How does a small protein grip a helical surface where acidic side chains lie among greasy ones? Covering nonpolar groups is favorable, but stripping water from a charge is costly unless it finds a partner. That is the challenge of this site on a staphylococcal protein from Mammaliicoccus.

The target sequence, possibly one domain of the protein: MFNVVSNQLKQLILVSYYESLDTCAKQLDVKIKAMEEYILYLEQKRQNLFELIEKYTLELDNKYMDKIEDFKITYAKKLEDHDLVWLQKQINMLESDSAKIEETIKRTLDQIAHAVAERSMLTQMNSLL

The starting design, a 70-residue minibinder: SQVAENLRQVERLLRQFEADPTITPREAEVVRKGRRAFDKLPDDEEIAALPAAIILERLQKLQARREAAQ

Structure prediction before any mutation:
Amino acid sequence: MFNVVSNQLKQLILVSYYESLDTCAKQLDVKIKAMEEYILYLEQKRQNLFELIEKYTLELDNKYMDKIEDFKITYAKKLEDHDLVWLQKQINMLESDSAKIEETIKRTLDQIAHAVAERSMLTQMNSLL
Amino acid sequence: SQVAENLRQVERLLRQFEADPTITPREAEVVRKGRRAFDKLPDDEEIAALPAAIILERLQKLQARREAAQ
Repeated sequence: MFNVVSNQLKQLILVSYYESLDTCAKQLDVKIKAMEEYILYLEQKRQNLFELIEKYTLELDNKYMDKIEDFKITYAKKLEDHDLVWLQKQINMLESDSAKIEETIKRTLDQIAHAVAERSMLTQMNSLL
Repeated sequence: SQVAENLRQVERLLRQFEADPTITPREAEVVRKGRRAFDKLPDDEEIAALPAAIILERLQKLQARREAAQ
């Protein structure tokens, strides 16, 4: 049997295996890049929510101080002012949205960490070839 | 009393914010309005109880937000 033919078959198998590893590594690189871009989008969205929360909270503070100064909040009077309730409701909703974004960021960072570890393993496997 | 303690804490926070050079103009507006509201509180603790607690709550929340932004 031809040793040249056996060596050619071994080379084809090695090239095919190397191309498969290379394809897998490229797919991980795309996935990691996409997840990194998603985090940047979420961070911008969280920053926008923080600014809105700060705006509405300061407006709420100002309205409370105005109402106290004007004697609209006195001994045992309940706070049923529609504007105060509306502002507090907006703040609560924005804070809930911000918490959900933060949790999504944490999960995505964990996914990136695992993808990076897998990517490193592929590099190590290639170097052994 | 609880009202007297609340009034002491309100004044402490007002003085702290009024002396703070890092306070923003929007935060300073809240502090100025809080000072005016506090100075207008009646001496009668029963009448002042609710408004004093509200001023304190808003100032404590302002302090917490500023600390979180560090």

All structures and binding effects described here are predicted by computation, not measured at the bench. Each mutant is made from and compared with the template, meaning the best design so far. Replacements are always in the binder.

## Mutant 1

Problem: Leu59, in binder helix 3, rests against target Met65. What does Leu59→Tyr do?

Solution: It is expected to hurt greatly. No reliable bound arrangement emerges, perhaps because the rigid, polar-tipped ring does not fit where leucine sits.

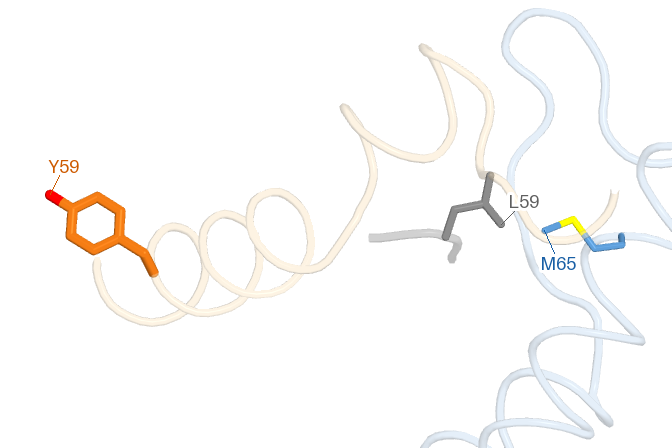
Leu59→Tyr overlaid on the template near target Met65, with the old side chain gray, the new one orange and the target blue. Each close-up shows one of several predicted models, with close polar atoms joined by dashes; the discussion ignores those that don't recur across predictions.

## Mutant 2

Problem: Binder Glu29 touches target Asn62, and Pro51 touches target Ile68 and Thr74. Gly34 and Leu41 graze target Met65 and Ile68, respectively. What follows from Glu29→Tyr, Gly34→Leu, Leu41→Ile and Pro51→Gln?

Solution: The set is expected to hurt badly, and the binder cannot be placed with confidence. Added bulk may crowd the interface, but no single replacement can be blamed.

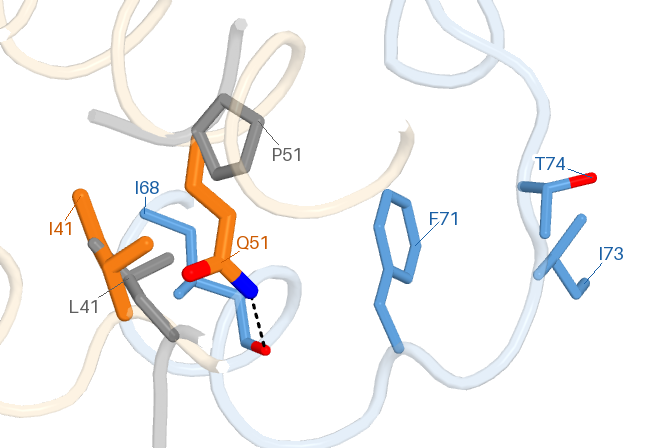
Pro51→Gln and Leu41→Ile, with target Ile68, Phe71, Ile73 and Thr74.

## Mutant 3

Problem: Glu29, in helix 2, lies against target Asn62. How does Glu29→Phe fare alone?

Solution: Phenylalanine is expected to hurt severely, leaving the complex uncertain. An aromatic ring may be an awkward neighbor for the target's small polar amide.

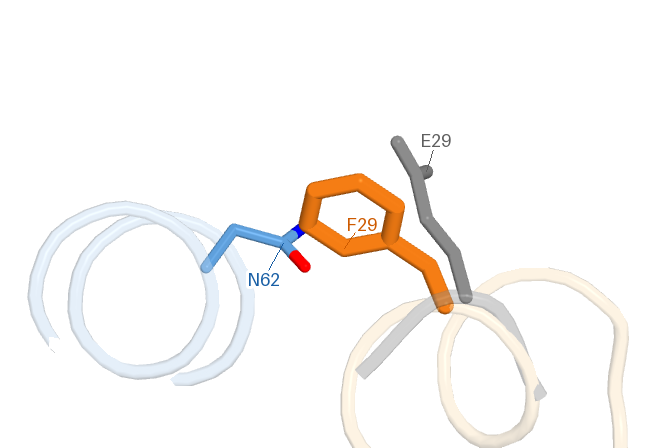
Glu29→Phe overlaid on the template beside target Asn62.

## Mutant 4

Problem: Lys40, in helix 2, forms a salt bridge with target Glu69. What is the effect of Lys40→Glu?

Solution: Reversing the charge is expected to hurt greatly. There is no dependable structure to inspect, but an attraction has probably become a repulsion.

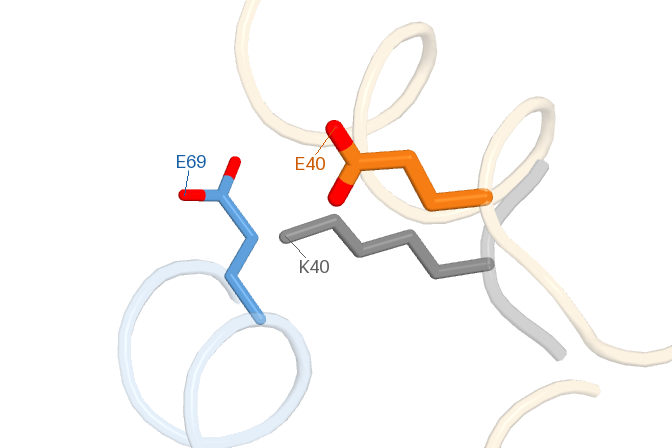
Lys40→Glu beside target Glu69.

## Mutant 5

Problem: Ala69, in the binder's tail, has no lasting contact with the target. Does Ala69→Arg matter?

Solution: It is expected to help, and this mutant becomes the template. Arginine forms a salt bridge with target Glu54, its long, positive side chain apparently reaching a partner unavailable to alanine.

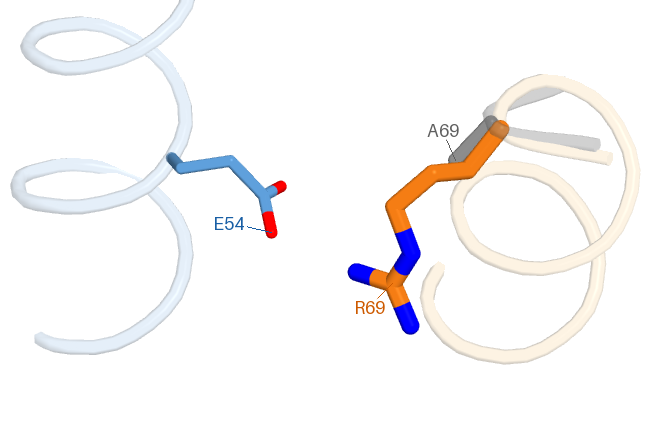
Ala69→Arg with target Glu54.

## Mutant 6

Problem: Binder Lys33 and Lys40 pair with target Asp66 and Glu69, respectively. Glu46 meets target Tyr75, while Leu50 meets target Ile73, Thr74 and Lys78. What about Lys33→Leu, Lys40→Leu, Glu46→Arg and Leu50→Tyr?

Solution: Together they are expected to hurt badly, and no convincing complex forms. Leucine cannot make either salt bridge, a plausible cause, though the other replacements may contribute.

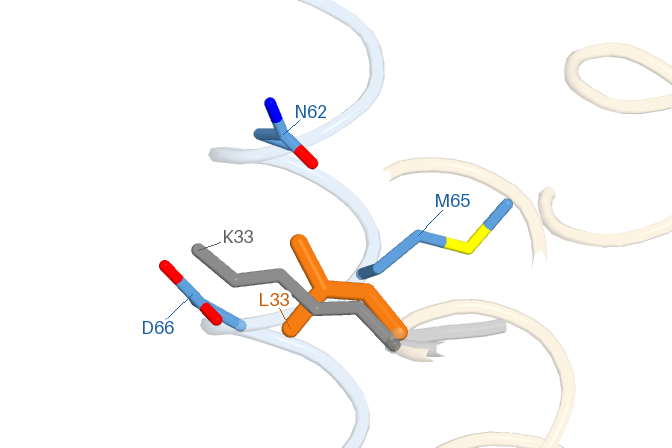
Lys33→Leu overlaid on the template near target Asn62, Met65 and Asp66.

## Mutant 7

Problem: Binder Lys40 pairs with target Glu69, Ile47 touches target Tyr75, and Ile55 covers target Met65 and Ile68. Arg58 bridges to target Asp61 while lying against target Leu60, Tyr64 and Met65. How do Lys40→Arg, Ile47→Val, Ile55→Val and Arg58→Trp fare?

Solution: This combination is expected to hurt greatly, with the binder's position unresolved. Tryptophan cannot keep the salt bridge and the shorter valines may leave gaps, but these effects cannot be separated.

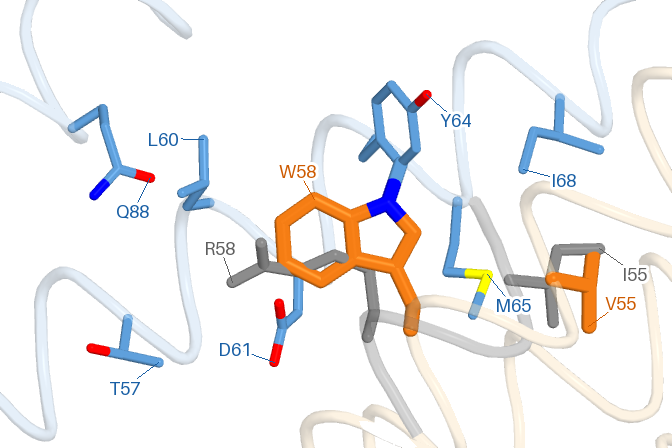
Arg58→Trp and Ile55→Val among target residues including Asp61, Tyr64, Met65 and Ile68.

## Mutant 8

Problem: Arg65, in helix 3, touches target Thr57 and forms a salt bridge with target Asp61. What does Arg65→Leu bring?

Solution: Leucine is expected to help, and it joins Arg69 in the template. It nestles against target Phe50, Glu54 and Thr57. Binder Arg69 now also touches target Phe50, and binder Lys33 gains a hydrogen bond to target Asn62. The nonpolar packing probably outweighs the lost bridge, especially as target Asp61 has another partner in binder Arg58.

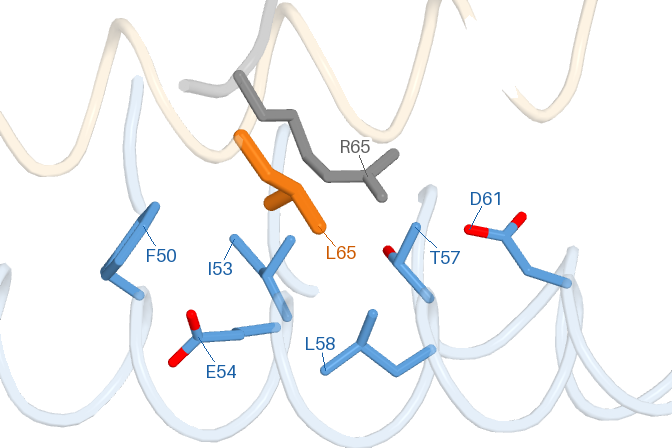
Arg65→Leu with target residues including Phe50, Glu54, Thr57 and Asp61.

## Mutant 9

Problem: Binder Leu59 contacts target Met65. What happens with Leu59→Trp?

Solution: Tryptophan is expected to hurt severely and yields no trustworthy placement. Taken with tyrosine, this suggests that the position lacks room for a large ring.

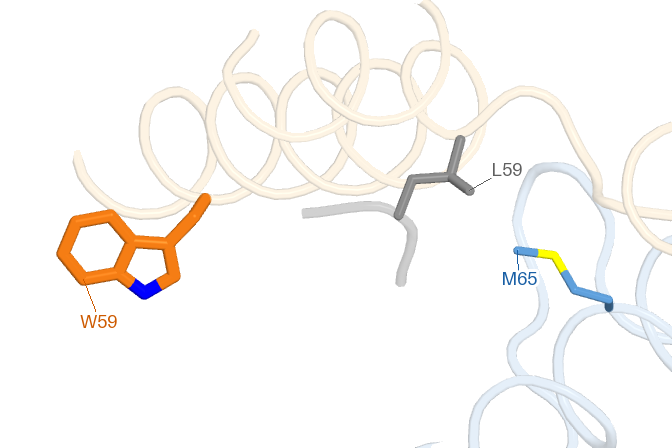
Leu59→Trp overlaid on the template beside target Met65.

## Mutant 10

Problem: Binder Lys33 engages target Asn62, Met65 and Asp66, and Ile54 sits against target Tyr64, Ile68 and Ile73. Lys61 brushes target Thr57, and Ala68 touches target Phe50. What do Lys33→Gly, Ile54→Lys, Lys61→Arg and Ala68→Ser do?

Solution: They are expected to hurt greatly, and the bound geometry is unclear. Possible causes include a charge pushed into a greasy patch at position 54, and a glycine that removes polar bonds and loosens helix 2. Neither is tested alone.

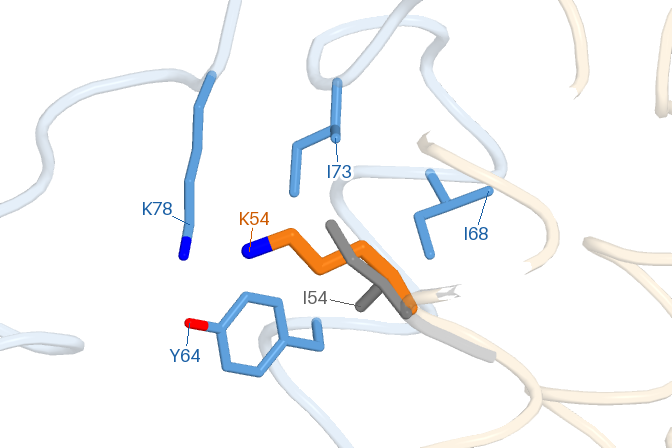
Ile54→Lys overlaid on the template near target Tyr64, Ile68, Ile73 and Lys78.

## Mutant 11

Problem: Thr24 sits in a binder loop without a regular target partner. What comes of Thr24→Ser?

Solution: Little change is expected, and the template keeps threonine. Serine finds no partner either, so the missing methyl group seems unimportant.

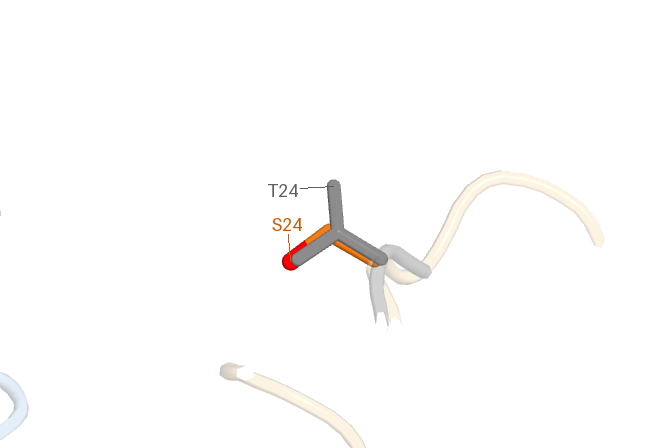
Thr24→Ser, with no target residue near enough to draw.

## Mutant 12

Problem: Gly34, in helix 2, only just reaches target Met65. How does Gly34→Ala compare?

Solution: It is expected to be neutral and is not kept. Alanine settles against target Met65, but binder Leu59 loses that contact and binder Leu65 loses target Glu54. Gains and losses may cancel.

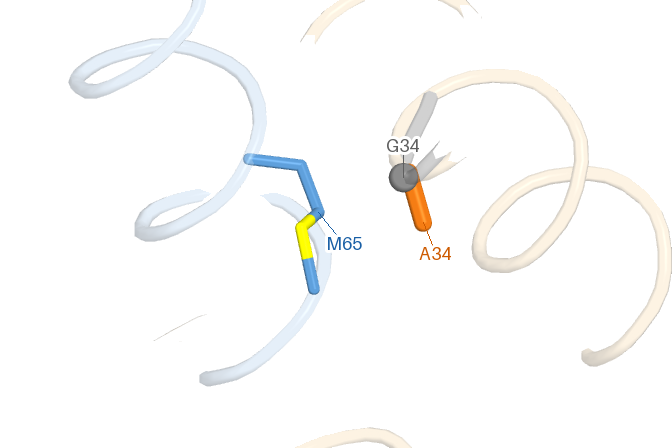
Gly34→Ala beside target Met65.

## Mutant 13

Problem: In this template, binder Glu29 merely skims target Asn62. What does Glu29→Met do?

Solution: It is expected neither to help nor to hurt, so glutamate stays. Methionine lies against target Asn62 and binder Leu50 reaches target Tyr75, but binder Lys33 loses its hydrogen bond. A flexible chain may fit where phenylalanine does not, although the two mutants come from different templates.

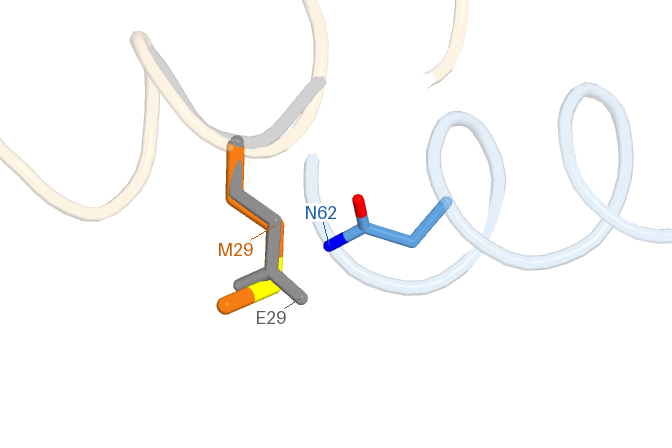
Glu29→Met beside target Asn62.

## Mutant 14

Problem: Ala68, at the end of helix 3, leans on target Phe50. What is the result of Ala68→Val?

Solution: No real difference is expected, and alanine remains. Valine touches the same ring, and its extra carbons seem to add little.

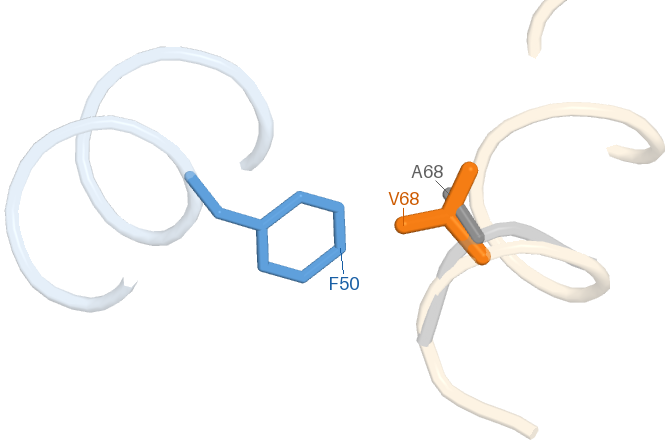
Ala68→Val with target Phe50.

## Mutant 15

Problem: Binder Leu65 contacts target Phe50, Glu54 and Thr57. How does its isomer fare in Leu65→Ile?

Solution: Isoleucine is expected to hurt, so leucine is retained. Both touch the same residues, so the contacts do not explain the result. Branching next to the backbone may suit the helix less well.

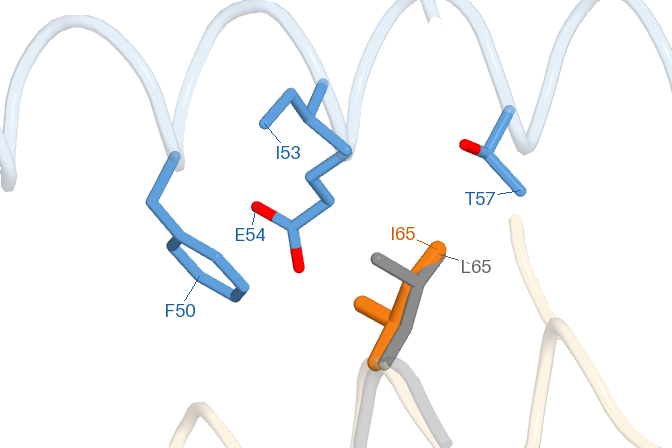
Leu65→Ile with target Phe50, Ile53, Glu54 and Thr57.

## Mutant 16

Problem: Binder Glu29 and Gly34 graze target Asn62 and Met65, respectively, and Glu67 has no steady target partner. Arg69 touches target Phe50 and pairs with target Glu54. What follows from Glu29→Lys, Gly34→Ala, Glu67→Ala and Arg69→Ala?

Solution: The group is expected to hurt badly, giving no credible complex. Undoing the helpful arginine probably contributes. Gly34→Ala is neutral alone, and the shares of the other two are unknown.

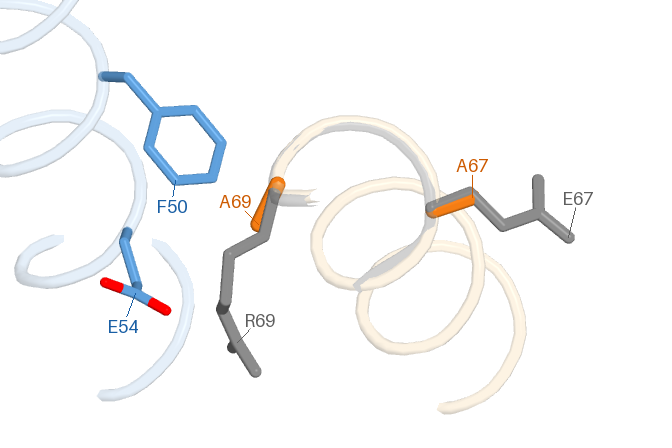
Arg69→Ala and Glu67→Ala overlaid on the template, with target Phe50 and Glu54.

## Mutant 17

Problem: Binder Lys40 makes its salt bridge with target Glu69. What about Lys40→His?

Solution: This replacement is expected to hurt, and lysine stays. Histidine makes no lasting target contact, and binder Ala37 also loses touch with target Glu69. Shorter and mostly uncharged, histidine probably cannot stand in for lysine.

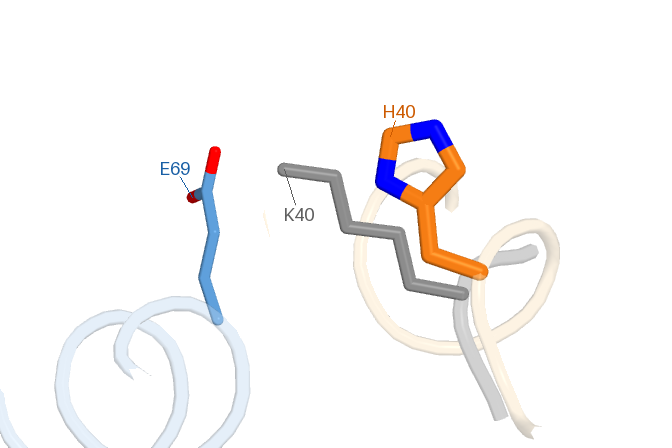
Lys40→His with target Glu69.

## Mutant 18

Problem: Along helix 3, Ile47 touches target Tyr75, Leu50 touches target Ile73, Ala53 has no regular target partner, and Leu62 brushes target Leu58 and Asp61. What do Ile47→Glu, Leu50→Ile, Ala53→Glu and Leu62→Met do?

Solution: Together they are expected to help, and all enter the template. Binder Ile50 now rests on target Tyr75, which Glu47 only grazes. Binder Glu53 has no steady contact, and Met62 skims target Leu58. Elsewhere, binder Lys61 settles against target Thr57 and bridges to target Glu95, while binder Leu65 reaches target Ile53. The helix may be better seated, but no one replacement earns the credit.

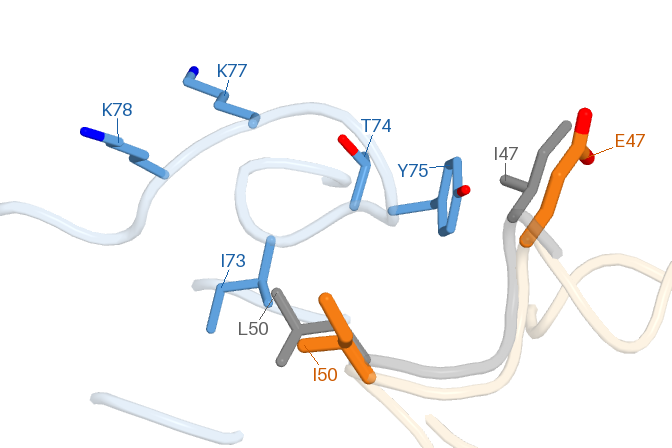
Leu50→Ile and Ile47→Glu, with target Ile73, Thr74, Tyr75, Lys77 and Lys78.

## What the predictions favor

Mutant 18 is the best design overall and is predicted to bind far better than the start. It carries Ile47→Glu, Leu50→Ile, Ala53→Glu, Leu62→Met, Arg65→Leu and Ala69→Arg.

Its sequence: SQVAENLRQVERLLRQFEADPTITPREAEVVRKGRRAFDKLPDDEEEAAIPAEIILERLQKMQALREARQ

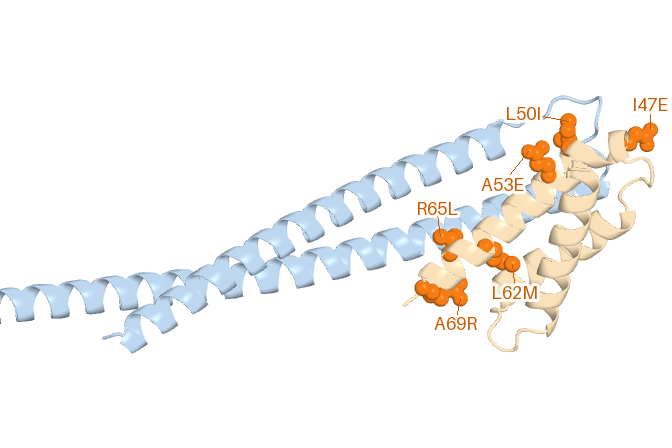
The whole final complex, with the target pale blue, the binder pale orange and side chains that differ from the start as orange spheres.

The predictions favor an aliphatic stripe along binder helix 3. Ile50, Pro51, Ile54, Ile55 and Leu59 together cover the target's Tyr64, Met65, Ile68, Ile73 and Tyr75. Farther along, binder position 65 prefers leucine to arginine or isoleucine against the patch around target Phe50.

Around that stripe, they favor long, positive side chains that reach the target's acids. The clearest evidence is for binder Lys40 with target Glu69 and binder Arg69 with target Glu54. Binder Lys33, Arg58 and Lys61 pair with target Asp66, Asp61 and Glu95, respectively, although none is varied alone.

They disfavor aromatic rings at binder positions 29 and 59, and glutamate or histidine at 40. Combinations that strip away the lysine and arginine bridges, including one that also puts a charge at 54, fare poorly as well. Modest replacements at 24, 34 and 68 appear tolerated but bring no predicted gain.